A phenylalanine in a loop of the target, a tautomerase from Xanthomonadales, stood out at this binding site, with aliphatic side chains from separate binder helices gathered against it. The site also included an arginine-rich stretch and a methionine-rich segment near the target's C terminus.

Target sequence: MPFTRVAIPAGTPQMQKASIARAVHAAMVATIAIPEDDFFQLLSEYQPGDFHFDRSFLGHLRSDQMVVVQITLRRGRSDAMKRNLYENITLHLGRAADIRPEDVFIYLVENDFSDWSVGGGRMSMEIQMQAGSNVRAA

The starting design was a helical minibinder of 69 residues: SEEEKEERDKIRDAAHIAFSRDQKFIYELRNPTEETINEFLSYVRKLNPGFTEEEIQRILEAALEIVHQ

Predicted complex (target, then binder):
Amino acid sequence: MPFTRVAIPAGTPQMQKASIARAVHAAMVATIAIPEDDFFQLLSEYQPGDFHFDRSFLGHLRSDQMVVVQITLRRGRSDAMKRNLYENITLHLGRAADIRPEDVFIYLVENDFSDWSVGGGRMSMEIQMQAGSNVRAA
Amino acid sequence: SEEEKEERDKIRDAAHIAFSRDQKFIYELRNPTEETINEFLSYVRKLNPGFTEEEIQRILEAALEIVHQ
């Protein structure tokens, strides 16, 4: 279960924000095989004066419309899978949200099974999965 | 070698995909039994129909390493 943070420019239209969120999630479903309903994503807006970045770092000419994608997930996936993830996030953002490839900035934060508490103050790896949610769940 | 690394990555990625698709196996393989091992093997065979039985066995080994780190 990954957790994704997406930072976008303040003033981004609501429809584009929705398209950005769905595009990032769809890319993750397609490449790292999370279930479609495994969807934990926090969008935030940045003001122009609050984000400082190199406009040409490594030869990529960035505009004021940068989208930053941070994904926290369990470690151990291959470089090939990560490469495919970056390519698909960028492709989906371009197609669905009209974001230029040069304006997509991605990084991962990898952690371990024991580094998650998704509710109740419980370590998530210690919670048993159950079929369904009531007495007839089977 | 790069060929050996590619094979290891393929196997480890398959184990991670299996856990991503059904997280119950994370818990089951932390204290494995013959039953839970066989259930996992049946599951990864379905997810990876083009893999040989040797590759399927390597996925199990990788999965056990992952949950015991």
């Amino acid at each position: 279960m990954p957790f994704t943070r997406v930072a976008i420019p303040a003033g981004t239209p609501q429809m584009q924000k929705a398209s950005i969120a769905r595009a990032v999630h769809a890319a993750m479903v397609a490449t790292i095989a999370i279930p479609e309903d495994d969807f934990f994503q926090l969008l935030s807006e940045y003001q122009p004066g609050d984000f400082h970045f190199d406009r040409s770092f490594l030869g990529h000419l960035r505009s004021d419309q940068m989208v930053v994608v941070q994904i926290t997930l369990r470690r151990g996936r291959s470089d090939a899978m990560k490469r495919n993830l970056y390519e698909n996030i960028t492709l989906h953002l371009g197609r669905a949200a009209d974001i230029r490839p040069e304006d997509v900035f991605i990084y991962l934060v990898e952690n371990d099974f024991s580094d998650w508490s998704v509710g109740g103050g419980r370590m998530s790896m210690e919670i048993q999965m159950q079929a369904g949610s009531n007495v007839r769940a089977a | 070698s790069e060929e050996e690394k590619e094979e290891r990555d393929k196997i480890r990625d398959a184990a991670h995909i299996a856990f991503s698709r059904d997280q119950k196996f994370i818990y089951e393989l932390r204290n494995p039994t013959e039953e839970t091992i066989n259930e996992f093997l049946s599951y990864v065979r379905k997810l990876n129909p083009g893999f040989t039985e040797e590759e399927i066995q390597r996925i199990l080994e990788a999965a056990l390493e992952i949950v015991h780190q």

Every structure and outcome here reflects a computed picture of the interface, and none was measured at the bench. Each variant was built on the best design at that point, called the parent, and compared with it.

## Variant 1: S20→A

The mutation S20→A, in binder helix 1, ranked worse than the starting design. The serine had hydrogen-bonded to target R77, and with alanine the binder could not be placed reliably. Alanine is essentially serine without the hydroxyl, so losing that polar group was the likely cause. The starting design remained the parent.

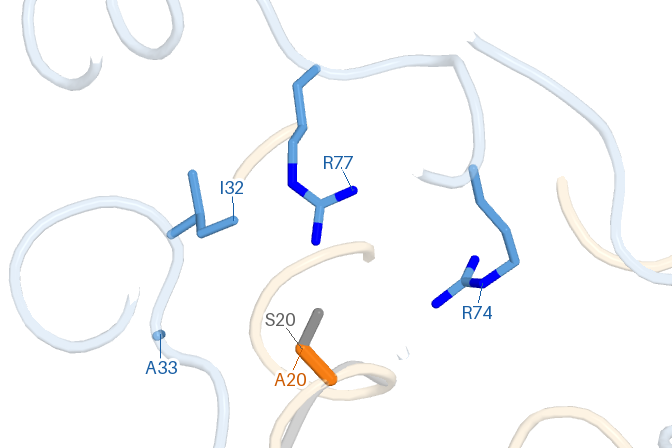
Binder S20→A near target I32, A33, R74 and R77, with the old side chain in gray, the new one in orange and target residues in blue. In every panel, a dashed line is a polar contact in that particular model; the discussion ignores those that don't recur across predictions.

## Variant 2: I66→M

In helix 4, I66→M brought a large predicted gain. Both side chains lay against target F113, the loop phenylalanine, but the surroundings changed. Binder F19 now reached F113 too, binder H16 met target R74, and binder Q23 met target M129, while binder Y27 lost contact with target M125.

Methionine is longer and more flexible than the β-branched isoleucine, and its sulfur interacts well with aromatic rings. It may have fitted around F113 in a way that let the other helices settle against the target. This variant became the parent.

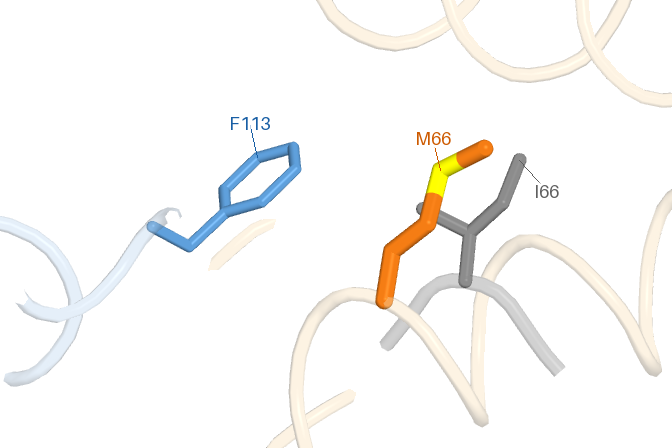
Binder I66→M beside target F113.

## Variant 3: F19→L

With F19→L in helix 1, the design scored below the parent. Leucine kept the contact that phenylalanine had made with target F113, and a salt bridge appeared between binder R30 and target E126. The smaller aliphatic side chain probably covered the target's ring less well than another ring did. F19 was retained.

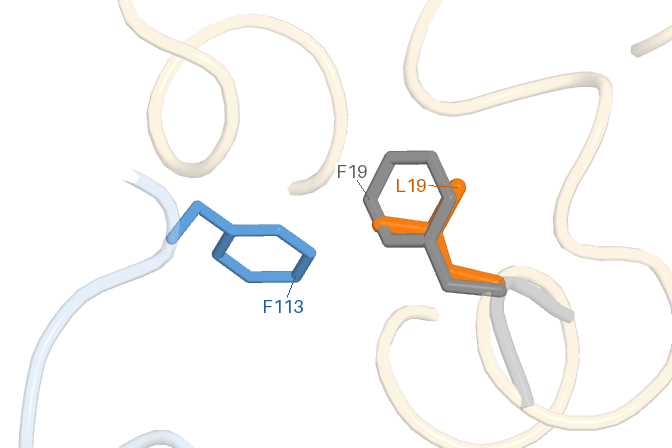
Binder F19→L next to target F113.

## Variant 4: I26→F

The helix 2 mutation I26→F ranked far worse. Isoleucine had nestled against target F113 and M125, whereas the variant had no dependable binding arrangement. Both residues are hydrophobic, which suggested a problem of shape: a rigid ring may have been too bulky for this space. The parent kept I26.

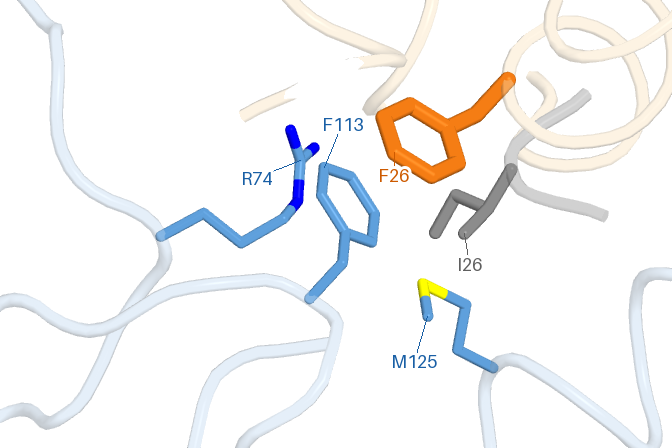
Binder I26→F with target R74, F113 and M125.

## Variant 5: H16→E and F19→Y

Together, H16→E and F19→Y in helix 1 were predicted to diminish binding. Binder H16 had rested against target R74 and R77 and hydrogen-bonded to the backbone of target R75. Glutamate formed salt bridges with both arginines but lacked that backbone bond. Binder Y19 still touched target F113, while binder Q23 lost its contact with target M129.

Complementary charge was therefore not enough to carry this pair. The cost could have come from losing the histidine's fit, from adding a hydroxyl beside F113, or from both. Neither mutation was kept.

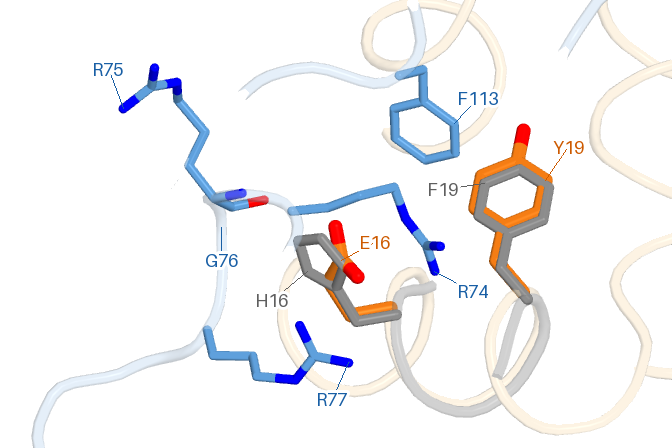
Binder H16→E and F19→Y with target R74, R75, G76, R77 and F113.

## Variant 6: S20→I

A large predicted loss followed S20→I. In this parent the serine sat against target I34, and with isoleucine no trustworthy complex emerged. Although that neighbor is hydrophobic, the position appeared to lack room for a branched side chain, and the serine's capacity for hydrogen bonding was gone as well. The mutation was dropped.

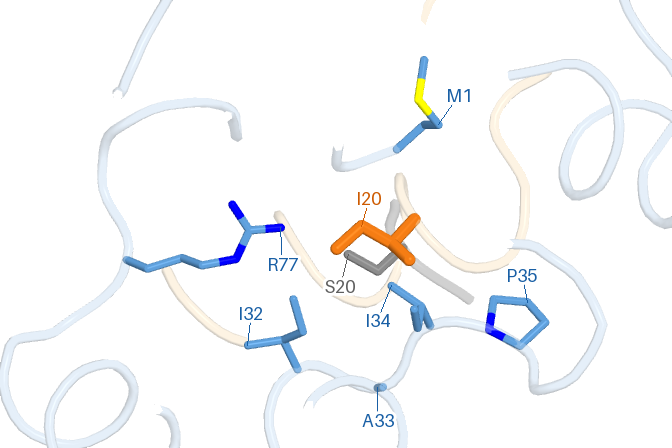
Binder S20→I among target M1, I32, A33, I34, P35 and R77.

## Variant 7: D9→K and I17→R

The variant carrying D9→K and I17→R, both in helix 1, scored far below the parent. Binder D9 had touched target S78, and binder I17 had covered target A33 and M81. After the mutations, the binder's position was uncertain.

Arginine would put a charge on a nonpolar patch, and both changes made the helix more positive near the target's arginines. Either effect was plausible, and the pair did not separate them. The parent was unchanged.

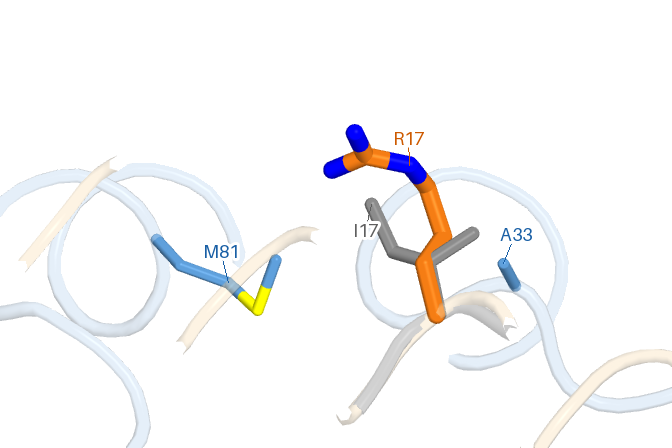
Binder I17→R near target A33 and M81, with the variant laid onto the parent's pose.

## Variant 8: D13→N

D13→N, in helix 1, was predicted to diminish binding sharply. The aspartate had hydrogen-bonded to both the backbone and the side chain of target S78 and had also touched target M81. The asparagine variant could not be positioned with confidence.

Asparagine is nearly the same size, but it is neutral and replaces an accepting oxygen with a donor group. The grip on S78 thus seemed to depend on a full carboxylate. D13 stayed.

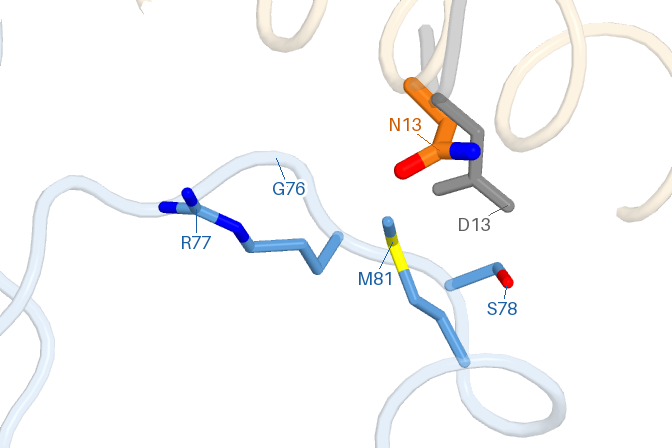
Binder D13→N beside target G76, R77, S78 and M81.

## Variant 9: H16→Q and S20→D

Combining H16→Q with S20→D produced a design that ranked far worse. In the parent, binder H16 had engaged target R74, R75 and R77, and binder S20 had touched target I34. The variant gave no reliable interface to compare. Glutamine lacks the histidine's flat ring, and aspartate may have forced a charge into a tight spot, but neither could be singled out. Both were discarded.

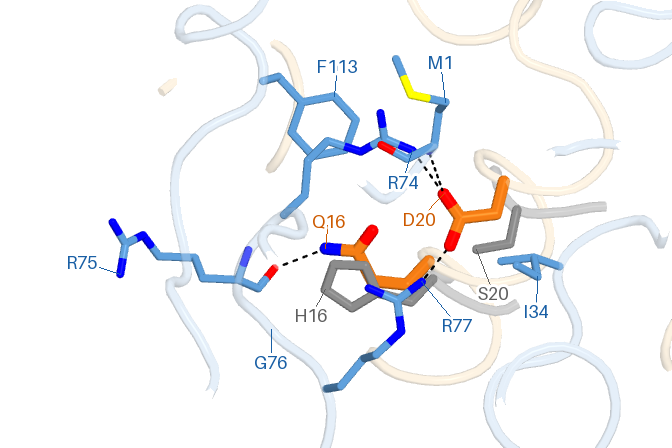
Binder H16→Q and S20→D with target M1, I34, R74, R75, G76, R77 and F113.

## Variant 10: Q69→N

At the binder's C terminus, Q69→N left the ranking about level. Glutamine had only grazed target S114, and the shorter asparagine made no consistent contact. This end of the chain appeared to contribute little, and Q69 was left in place.

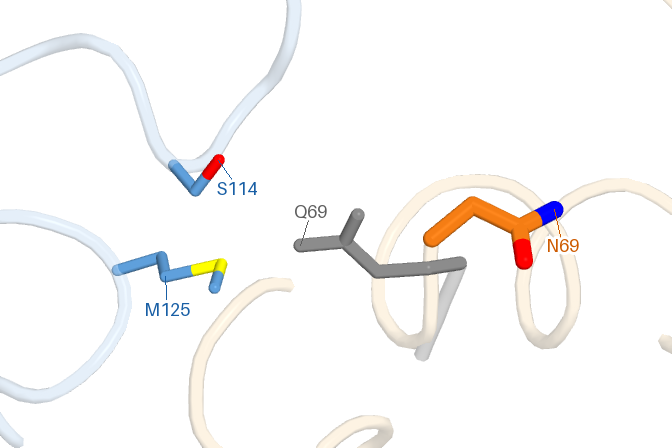
Binder Q69→N with target S114 and M125.

## Variant 11: S20→N

The S20→N variant scored below the parent. Asparagine preserved the serine's contact with target I34 and added a hydrogen bond to the backbone of target I32, while binder R30 gained a salt bridge to target E126. These contacts did not explain the loss. Taken with the earlier substitutions here, the result suggested that the position needed to be both polar and very small. Serine was kept.

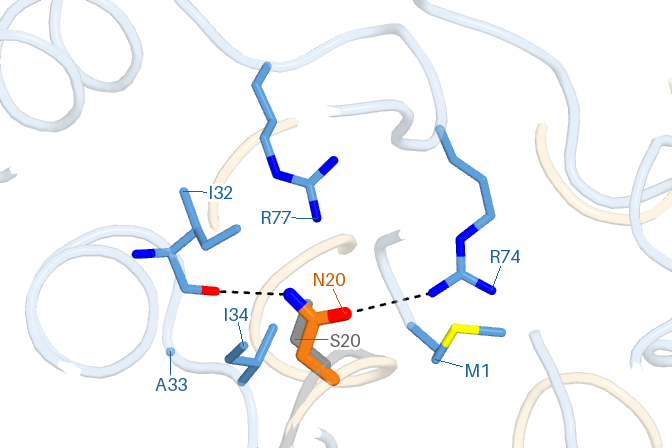
Binder S20→N among target M1, I32, A33, I34, R74 and R77.

## Variant 12: Y27→M and M66→I

Pairing Y27→M in helix 2 with M66→I in helix 4 caused a large predicted loss. Binder Y27 had lain along target E126, I127 and Q128, and binder M66 against target F113. No convincing placement was found for the variant.

M66→I undid the mutation behind the large gain in variant 2, which made it a reasonable suspect, but the effect of Y27→M could not be read from this pair. The parent stood.

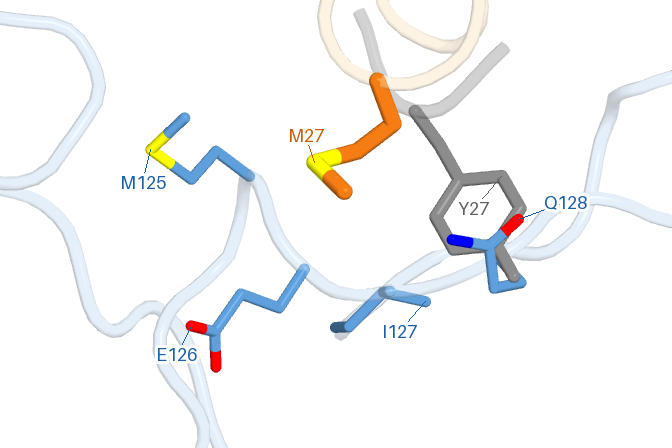
Binder Y27→M near target M125, E126, I127 and Q128.

## Variant 13: Q23→E

In helix 2, Q23→E was predicted to boost binding. Glutamine had hydrogen-bonded to target D38 and touched target M129. Glutamate kept the M129 contact, formed a salt bridge with target R74, and lay against target M1 while hydrogen-bonding to its backbone.

The new carboxylate also sat close to the negative charge of D38. The interactions with R74 and M1 apparently outweighed that repulsion, at almost no change in side-chain size. E23 joined M66 in the new parent.

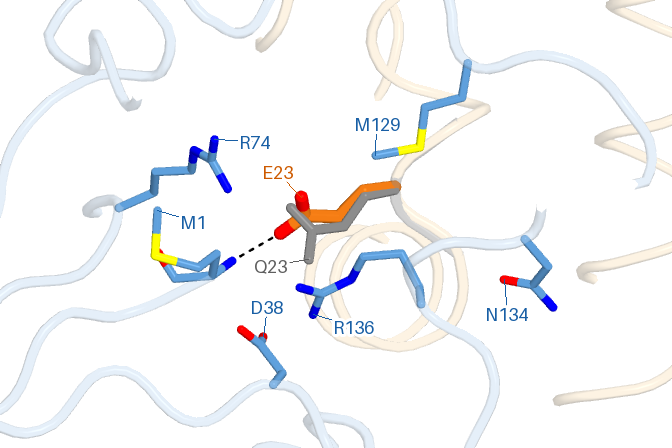
Binder Q23→E with target M1, D38, R74, M129, N134 and R136.

## Variant 14: Y27→M and E28→L

The adjacent helix 2 mutations Y27→M and E28→L ranked better than the parent. Where tyrosine had met target E126, I127 and Q128, methionine lay against target S124, M125, I127 and M129. Binder E28 had made no lasting contact, but leucine reached target M129, Q130 and A131. Elsewhere, binder H16 gained contacts with target G76 and F113, and binder S20 hydrogen-bonded to the backbone of target I32.

The pair probably offered a broader nonpolar face to the target's methionine-rich segment. Neither mutation was tried alone, so the gain could only be assigned to the combination. Both were carried forward.

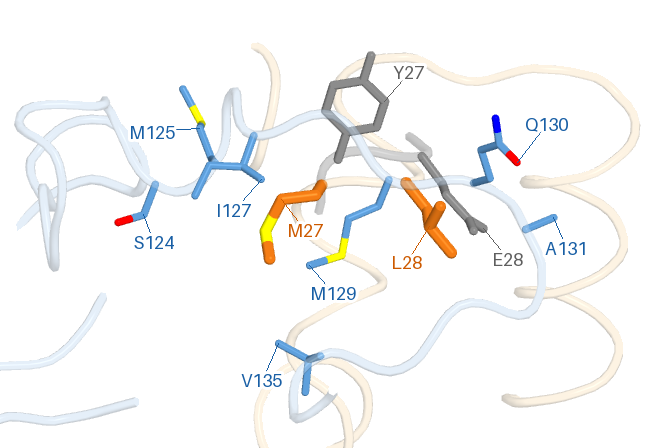
Binder Y27→M and E28→L with target S124, M125, I127, M129, Q130, A131 and V135.

## Variant 15: R21→Q

R21→Q, in helix 1, scored about the same as the parent. Both side chains touched target A33, and glutamine added a hydrogen bond to its backbone, while binder S20 lost its bond to the backbone of target I32. The changes may have offset each other, and the positive charge seemed dispensable. The parent retained R21.

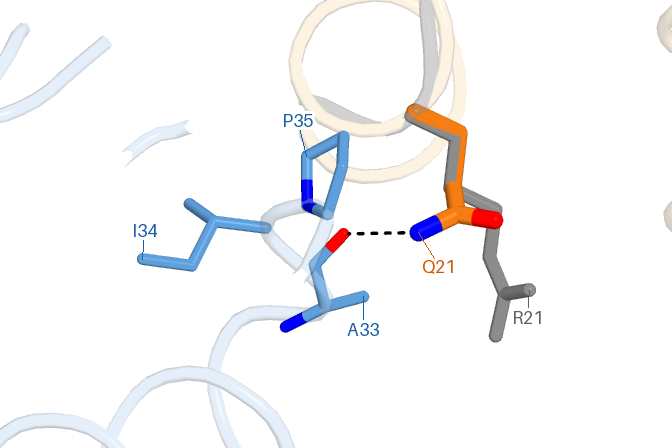
Binder R21→Q beside target A33, I34 and P35.

## Variant 16: E7→R and R30→L

With E7→R in helix 1 and R30→L in helix 2, the design fell far below the parent. Binder position 7 had no persistent target contact before or after. Binder R30 had touched target M125 and formed a salt bridge with target E126; leucine touched both but could not pair with the charge. Binder M27 also lost contact with target S124.

The missing salt bridge was the most visible explanation, although the charge reversal at position 7 might have disturbed the binder's own helix or its overall electrostatics. Neither mutation was adopted.

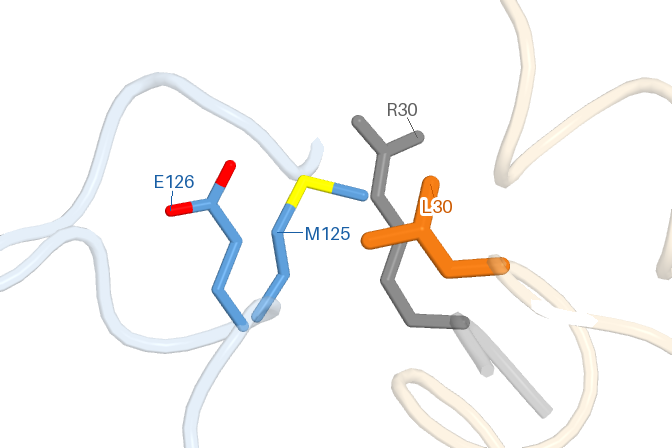
Binder R30→L next to target M125 and E126.

## Variant 17: F19→L

Applied to the current parent, F19→L gave a predicted loss. Leucine still met target F113, but binder S20 lost its contact with target I34 and its bond to the backbone of target I32, and binder M27 lost target S124. The same mutation had now ranked worse in two backgrounds, suggesting that the aromatic ring helped seat the surrounding interface. F19 remained.

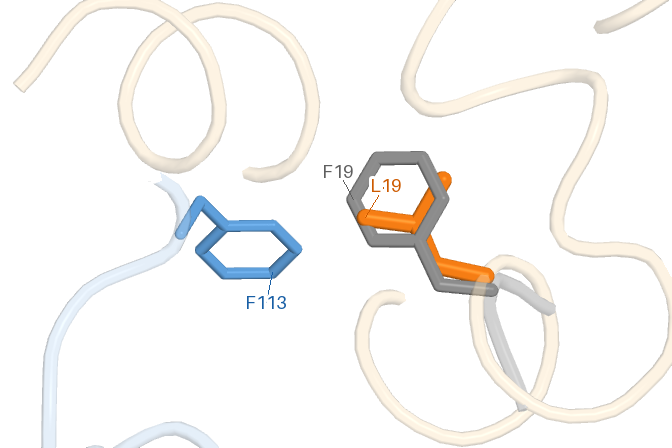
Binder F19→L beside target F113.

## The final design and the target's preferences

The best design was variant 14, which carried Q23→E, Y27→M, E28→L and I66→M. It ranked far better than the starting design, and its interface was predicted with confidence.

Final sequence: SEEEKEERDKIRDAAHIAFSRDEKFIMLLRNPTEETINEFLSYVRKLNPGFTEEEIQRILEAALEMVHQ

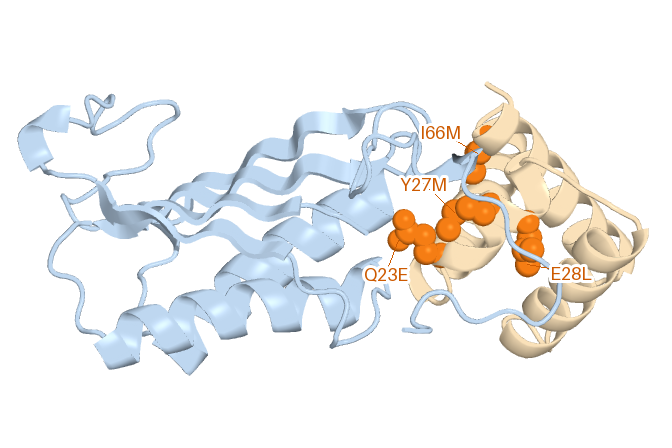
The whole final complex, with the target in pale blue, the binder in pale orange and the side chains that differ from the start as orange spheres.

Around target F113, the predictions favored a closely fitted hydrophobic cluster, formed by binder F19, I26, M66 and V67. Shape appeared to matter at each position tested: phenylalanine ranked above leucine at 19, isoleucine far above phenylalanine at 26, and methionine far above isoleucine at 66.

Along target R74 to S78, they favored specific polar partners on the binder. These were aspartate at 13 for target S78, glutamate at 23 for target R74 and M1, and a small serine at 20 for target R77 and the I32 backbone. Binder H16 lay against the arginines and binder I17 covered target A33 and M81, although replacements at these positions were tried only in pairs.

Along target S124 to A131, the preferred binder combined nonpolar M27 and L28 with an R30 that paired with target E126. Binder positions 21 and 69 tolerated the polar substitutions tried.

The predictions argued against neutralizing binder D13, enlarging S20 or removing its hydroxyl, putting a ring at position 26, or taking the ring from position 19. Less certainly, because the mutations came in pairs, they also disfavored adding positive charge to helix 1 and giving up the salt bridge at position 30.